Biochemist: The target is bacterial 6,7-dimethyl-8-ribityllumazine synthase: MAKVLQGRPRGEGVRVGIACARFNEFITKELLRGCVDELERHGVLPEAITVAWVPGSWELPLVCERLAASEAIDAVIALGCVIRGATAHFDYVAGEAAKGVAAASARTGKPVIFGVLTTDTIEQAVERAGTKAGNKGRDAAVAALEMVDLLEDLPE

The starting minibinder is: GEVELLKMSDEEIKELAKEFVKEQIDDDDEEELERRMELLFHALLYKREQGENNPEAFLEKFKEILNR

Computed backbone of the complex, before any changes:
Amino acid sequence: MAKVLQGRPRGEGVRVGIACARFNEFITKELLRGCVDELERHGVLPEAITVAWVPGSWELPLVCERLAASEAIDAVIALGCVIRGATAHFDYVAGEAAKGVAAASARTGKPVIFGVLTTDTIEQAVERAGTKAGNKGRDAAVAALEMVDLLEDLPE
Amino acid sequence: GEVELLKMSDEEIKELAKEFVKEQIDDDDEEELERRMELLFHALLYKREQGENNPEAFLEKFKEILNR
């Protein structure tokens, strides 16, 4: 029978860094609210959560890598909102944020969760910021905790 | 319709959002109501900044989002 490893989202003793983009703040503040609430519901202490605000999603990779490299941080969550058609920068910002967040995770060996909304419309962003379609920040919190737990069980 | 976002001040748009949410949603949770009004307010500001003058289609979609 195959050995199956699966993390559980347990927050006790976990220290989490959050990089949150200010661009489209009326959305990203809701992502942050959901993210922090979900972490706390799973046992992460308020004092174990570090939040860093950055100007936009372009700046997320730098801060995520710095947080993930810290011996005081077990997992990192990137939060942001990029809406197509808002500026000429959509493809660059969304793509570079995603690539940079993934690279930060690979380089540090820690979970760095991409909790950035990349949507075609403002309606889609609103739906995913704590209304009917849930909150991507909550989902990112659960994913971060699950990955911390999984990595502890993975063979070296 | 009657609503012309490009001719409205921030305060006028804020009042529009406030009245719209209160009229369309029967919710006793004051904090949740305030969050919904603030979301709509900023979404309308966003639409105005994109040059959209008539928000009617957007408001109908927003009503559906809030009531699901």

Structural biologist: Every structure and binding outcome here is computed rather than measured.

Biochemist: Does V3P/E38D improve, impair or maintain binding?

Structural biologist: It likely improves binding, so this becomes the parent sequence. On binder helix 2, the shorter Asp38 keeps Glu38's salt bridge to target Lys29, while loop position 3 stays off the interface. Binder Tyr46 gains contact with target Phe26, and binder Lys47 with target Ile122, though neither mutation can be credited alone.

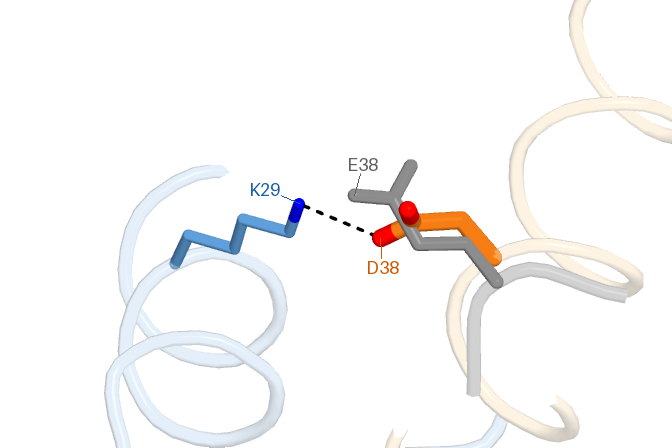
E38D beside target Lys29, with the old side chain gray, the new one orange and target residues blue. Only one of the repeated predictions is pictured each time, with dashes for its possible hydrogen bonds; a bond that most other predictions lack is treated as absent in the text.

Biochemist: True or false: R35P/K61R/R68K changes binding very little.

Structural biologist: False; predicted binding deteriorates. Arg68, in the binder's tail, forms a salt bridge with target Glu127, whereas Lys68 only grazes target Lys132. Arg61 keeps its own bridge to Glu127 but leaves target Glu123, and Pro35 may strain helix 2.

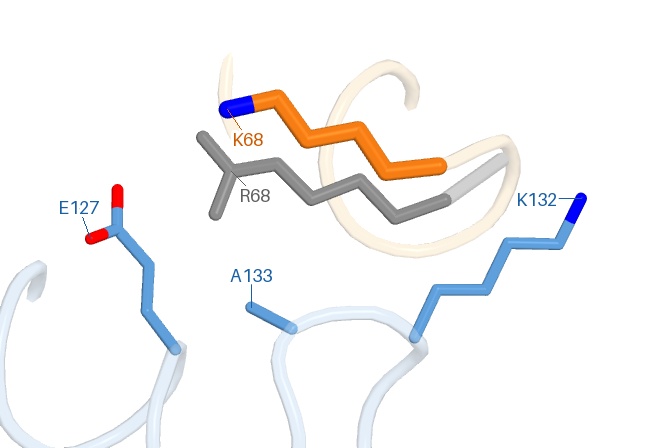
R68K with target Glu127, Lys132 and Ala133.

Biochemist: Is L39A/F62N a stronger or weaker binder than the parent sequence?

Structural biologist: Much weaker, by prediction, with no reliable placement on the target. Binder Leu39 covers target Phe26 and Val126, and Phe62 on helix 3 also meets Val126. Shrinking one and making the other polar probably strips too much hydrophobic cover.

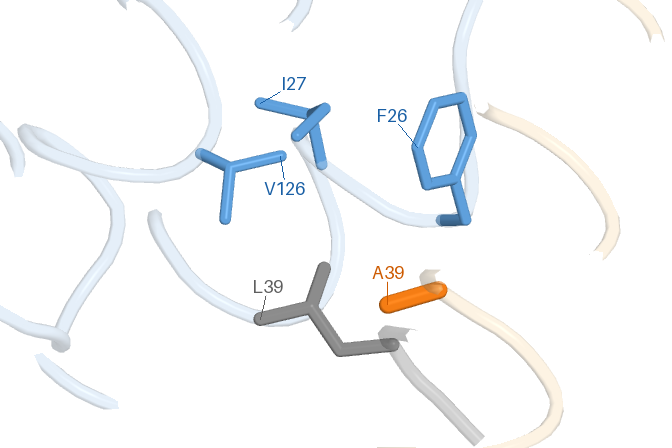
L39A with target Phe26, Ile27 and Val126.

Biochemist: Give me a call on L39P/K61S/F62I: keep, cut or indifferent?

Structural biologist: Cut; predicted binding worsens sharply, and the docking is uncertain. Proline probably distorts helix 2 where Leu39 meets that hydrophobic patch, and serine is likely too short to replace Lys61 against target Glu123 and Glu127. Ile62's share is unclear.

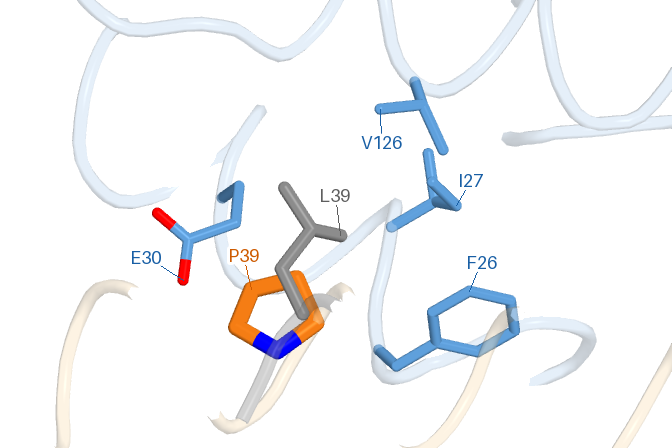
L39P laid onto the earlier design's pose, with target Phe26, Ile27, Glu30 and Val126.

Biochemist: Is F62E/I65Y a weaker or stronger partner?

Structural biologist: Far weaker, the model suggests. Binder Glu62 hardly reaches target Val126 and brings negative charge toward an acidic helix. Tyr65 hydrogen-bonds to target Glu127 but gives up Ile65's contact with Val126, so both mutations uncover that valine.

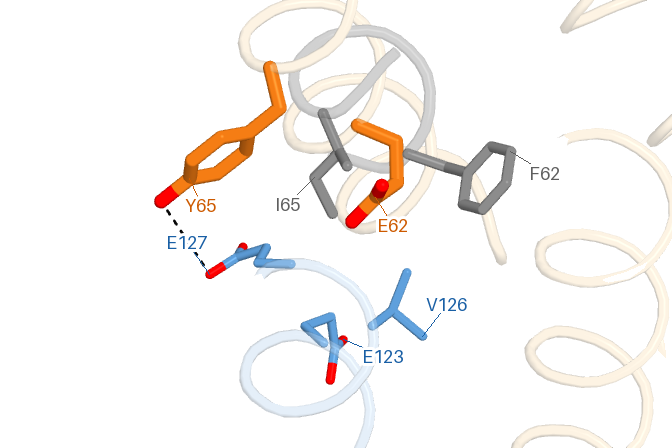
I65Y and F62E with target Glu123, Val126 and Glu127.

Biochemist: What is your estimate for R36A/R68K?

Structural biologist: It likely maintains binding, and the parent sequence stays. Binder Arg36 only brushes target Thr131 and Lys132, so alanine loses little. Lys68 trades the Glu127 bridge for contact with Lys132, including a backbone hydrogen bond. That bridge seems dispensable here.

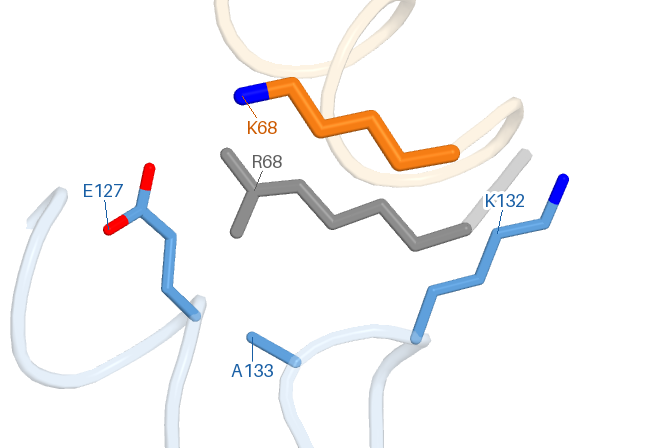
R68K with target Glu127, Lys132 and Ala133.

Biochemist: True or false: L39I/F62A changes binding very little.

Structural biologist: True, as predicted. Binder Ile39 leaves target Phe26 but holds Val126, while Ala62 makes no lasting contact. Binder Ala43 and Ile65 gain contacts that may compensate. The ring at 62 is evidently not essential, at least with a bulky hydrophobe at 39.

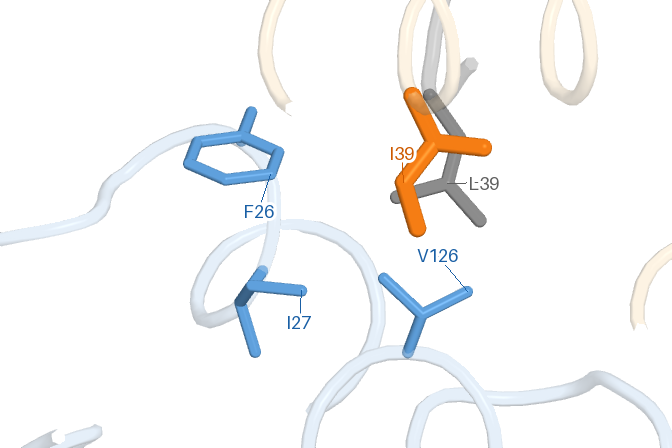
L39I with target Phe26, Ile27 and Val126.

Biochemist: Is D38R/K47R/R68E stronger or weaker?

Structural biologist: Much weaker in the prediction, with no dependable binding arrangement. Binder Asp38 pairs with target Lys29 and Arg68 with target Glu127, so both reversals could turn attraction into repulsion. Arg47 preserves the charge facing target Glu123, making it a less obvious suspect.

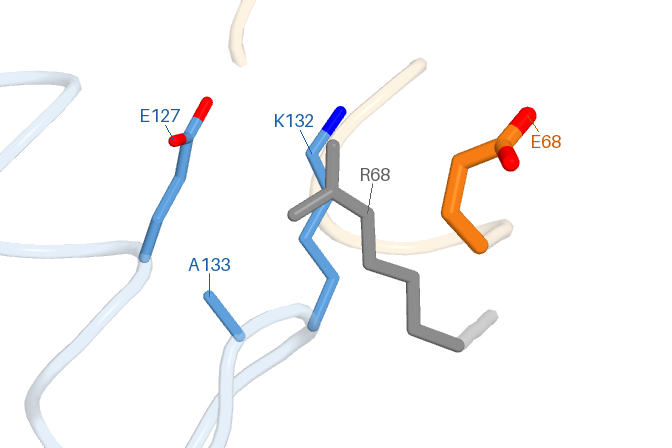
R68E with target Glu127, Lys132 and Ala133.

Biochemist: Keep, cut or indifferent on R36H/K47Y?

Structural biologist: Cut; computed binding worsens. Binder Tyr47 still lies against target Ile122, but a hydrogen bond replaces Lys47's salt bridge to Glu123, and binder Arg68 loses its bridge too. His36 makes no lasting contact, so I suspect the missing charge at 47.

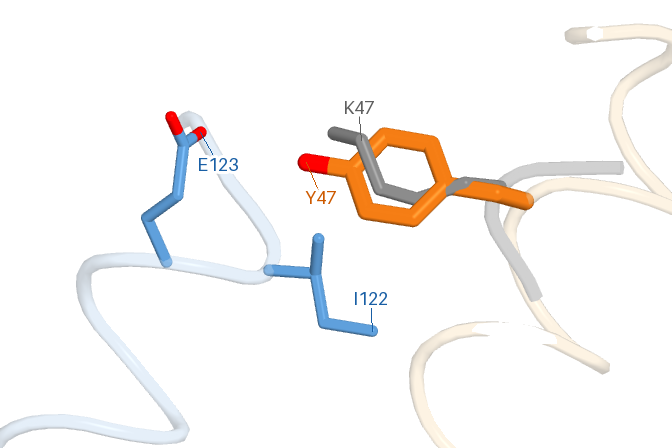
K47Y with target Ile122 and Glu123.

Biochemist: Does Y46F/I65V/N67P make a weaker or stronger partner?

Structural biologist: Weaker, it appears from the model. Binder Phe46 retains target Ile83 and Ile122 but loses Phe26. The smaller Val65 moves from target Val126 and Glu127 to Thr131, and position 67 stays out of contact. Thinner packing may be responsible.

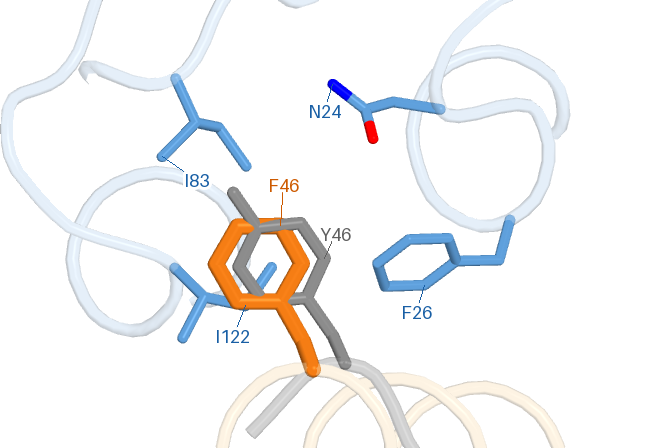
Y46F with target Asn24, Phe26, Ile83 and Ile122.

Biochemist: Does H42N/F58W improve, impair or maintain binding?

Structural biologist: It likely maintains it. Binder Asn42 rests on target Phe26 as histidine does, while Trp58 has less contact with target Glu123 than Phe58. Binder Tyr46 loses Phe26, but new contacts from Arg36 and Ile65 may offset that.

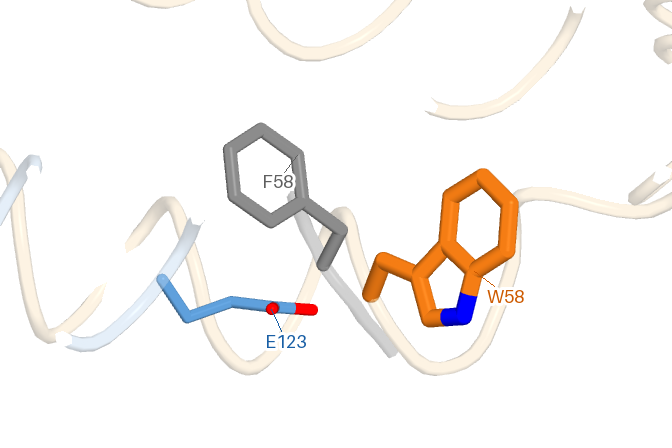
F58W beside target Glu123.

Biochemist: True or false: R35V/R68H leaves binding about the same.

Structural biologist: False; modelled binding deteriorates. Binder Val35 meets target Glu30 instead of Arg33, ending a like-charge encounter, but His68 loses the Glu127 bridge. Binder Leu39 also slips off target Val126, and Tyr46 off Phe26, which may matter more.

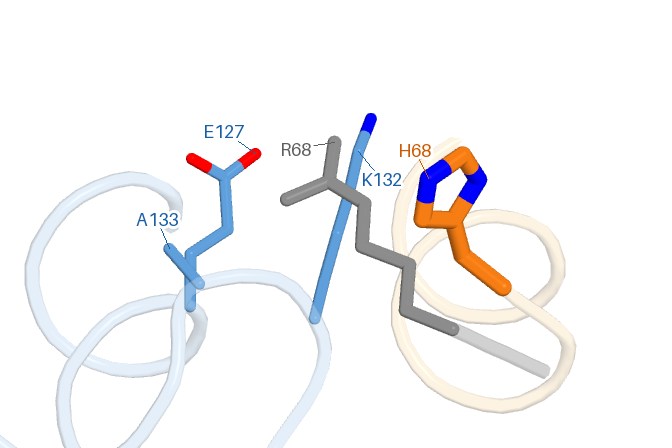
R68H with target Glu127, Lys132 and Ala133.

Biochemist: Is D38K/A43M a stronger or weaker binder?

Structural biologist: Far weaker, by prediction, and it cannot be placed reliably. Binder Lys38 would face target Lys29, another positive charge where an acid pairs well. Methionine may also crowd the space where binder Ala43 skims target Phe26, Ile122 and Val126.

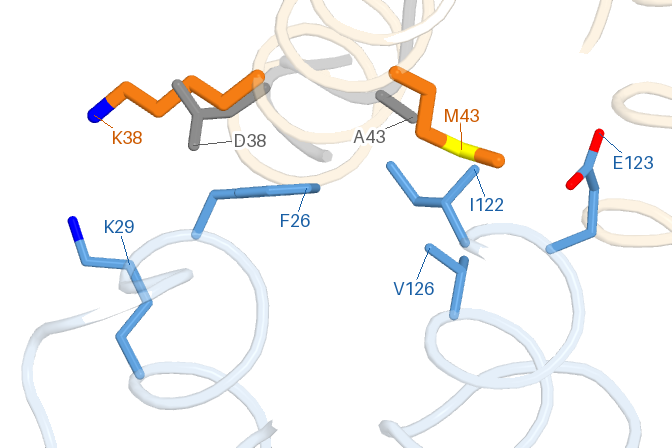
A43M and D38K with target Phe26, Lys29, Ile122, Glu123 and Val126.

Biochemist: What is your call on A43S/L66M?

Structural biologist: Keep; predicted binding improves, giving a new parent sequence. Binder Ser43 stays small and skims the same residues as alanine. On helix 3, Leu66 brushes target Lys132, whereas flexible Met66 brushes Val126, Gly130 and Thr131. Such light contacts don't clearly explain the gain.

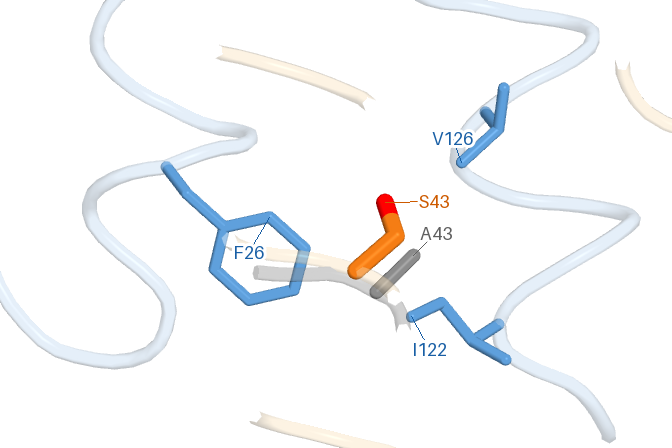
A43S with target Phe26, Ile122 and Val126.

Biochemist: Is E31P/Y46W a weaker or stronger partner?

Structural biologist: Weaker, the prediction suggests. Like phenylalanine, binder Trp46 keeps target Ile83 and Ile122 but loses Phe26, and binder Lys47 leaves Ile122. Tyrosine may fit best, although Pro31 could disturb helix 2 without touching the target.

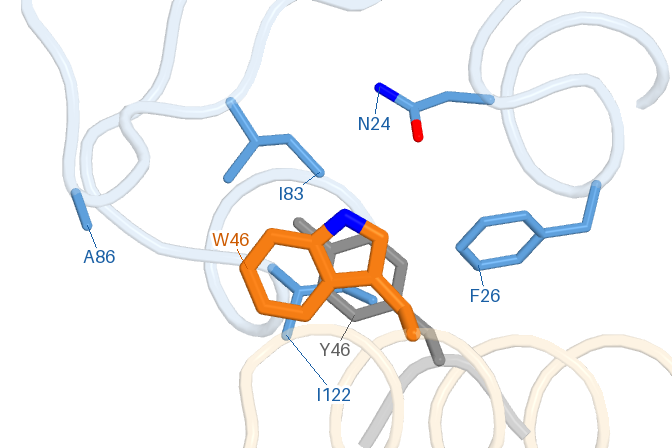
Y46W with target Asn24, Phe26, Ile83, Ala86 and Ile122.

Biochemist: How do you estimate R35Y/I65V affects binding?

Structural biologist: It likely impairs binding severely, leaving no trustworthy docked structure. A rigid ring may fit poorly where binder Arg35 lies along target Arg33, and valine shortens the side chain resting on target Glu127. Either could be responsible.

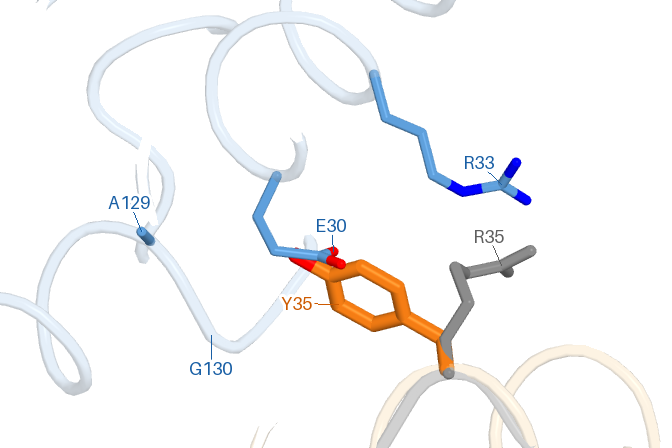
R35Y laid onto the earlier design's pose, with target Glu30, Arg33, Ala129 and Gly130.

Biochemist: True or false: E15A/E19K/K22R changes binding very little.

Structural biologist: True, according to the model, so the parent sequence stands. All three sit on binder helix 1, without lasting target contact before or after, which probably explains why the charge changes go unnoticed.

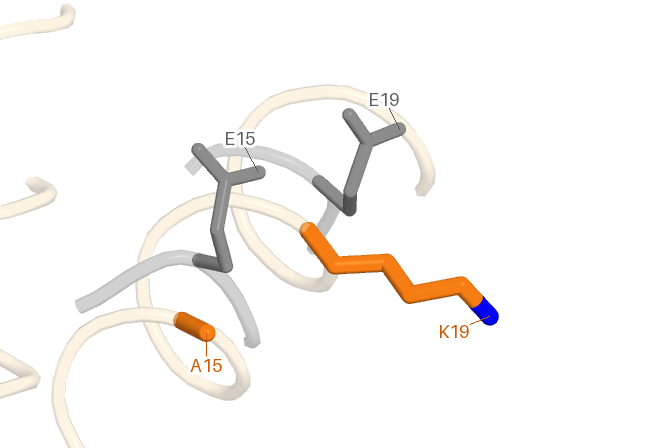
E15A and E19K, with no target residue close enough to draw.

Biochemist: Is R36K/H42Q/F62Y stronger or weaker?

Structural biologist: Stronger, by prediction, and it is carried forward. Binder Gln42 keeps contact with target Phe26, Tyr62 keeps a ring on target Val126, and Lys36 drops arginine's faint contacts. Binder Arg35 gains a salt bridge to target Glu30 and a hydrogen bond to the Gly130 backbone. That may explain the gain, though no mutation is isolated.

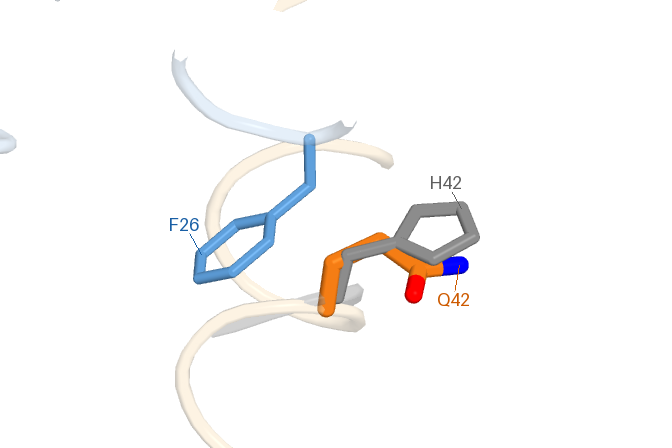
H42Q beside target Phe26.

Biochemist: Which design is best overall?

Structural biologist: That last variant, which carries V3P/R36K/E38D/H42Q/A43S/F62Y/L66M. It has a confidently modelled interface and is predicted to bind far better than the start.

Its sequence is: GEPELLKMSDEEIKELAKEFVKEQIDDDDEEELERKMDLLFQSLLYKREQGENNPEAFLEKYKEIMNR

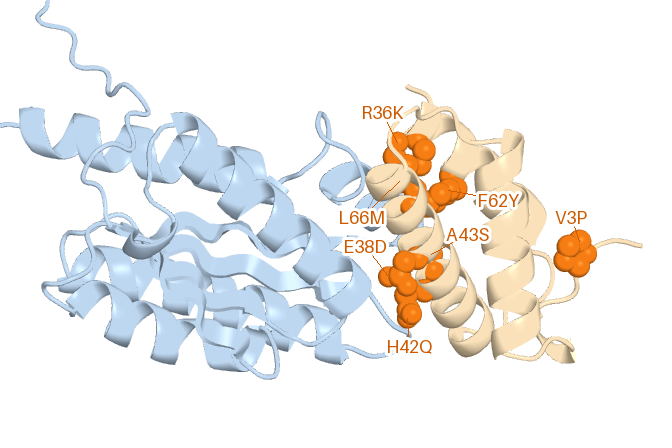
The final complex, with the target pale blue, the binder pale orange and side chains that differ from the start as orange spheres.

Biochemist: What does this target want from a binder?

Structural biologist: The predictions favor helices 2 and 3 covering target Phe26, Ile83, Ile122 and Val126. On the binder, that means a bulky aliphatic residue at 39, tyrosine at 46 and a small residue at 43. Glutamine suits 42, and tyrosine suits 62, though that ring can be spared. Ile65 and Met66 extend the contact to target Glu127 and Gly130.

Around that patch, they favor complementary charges: an acid at binder 38 for target Lys29, Arg35 for target Glu30, Lys47 for target Glu123 and, less strictly, Arg68 for target Glu127. Since mutations always come in groups, these preferences are inferences. The predictions argue against positive charge at 38, acids at 62 or 68, prolines in helix 2, valine at 65, and shrinking 39 and 62 together.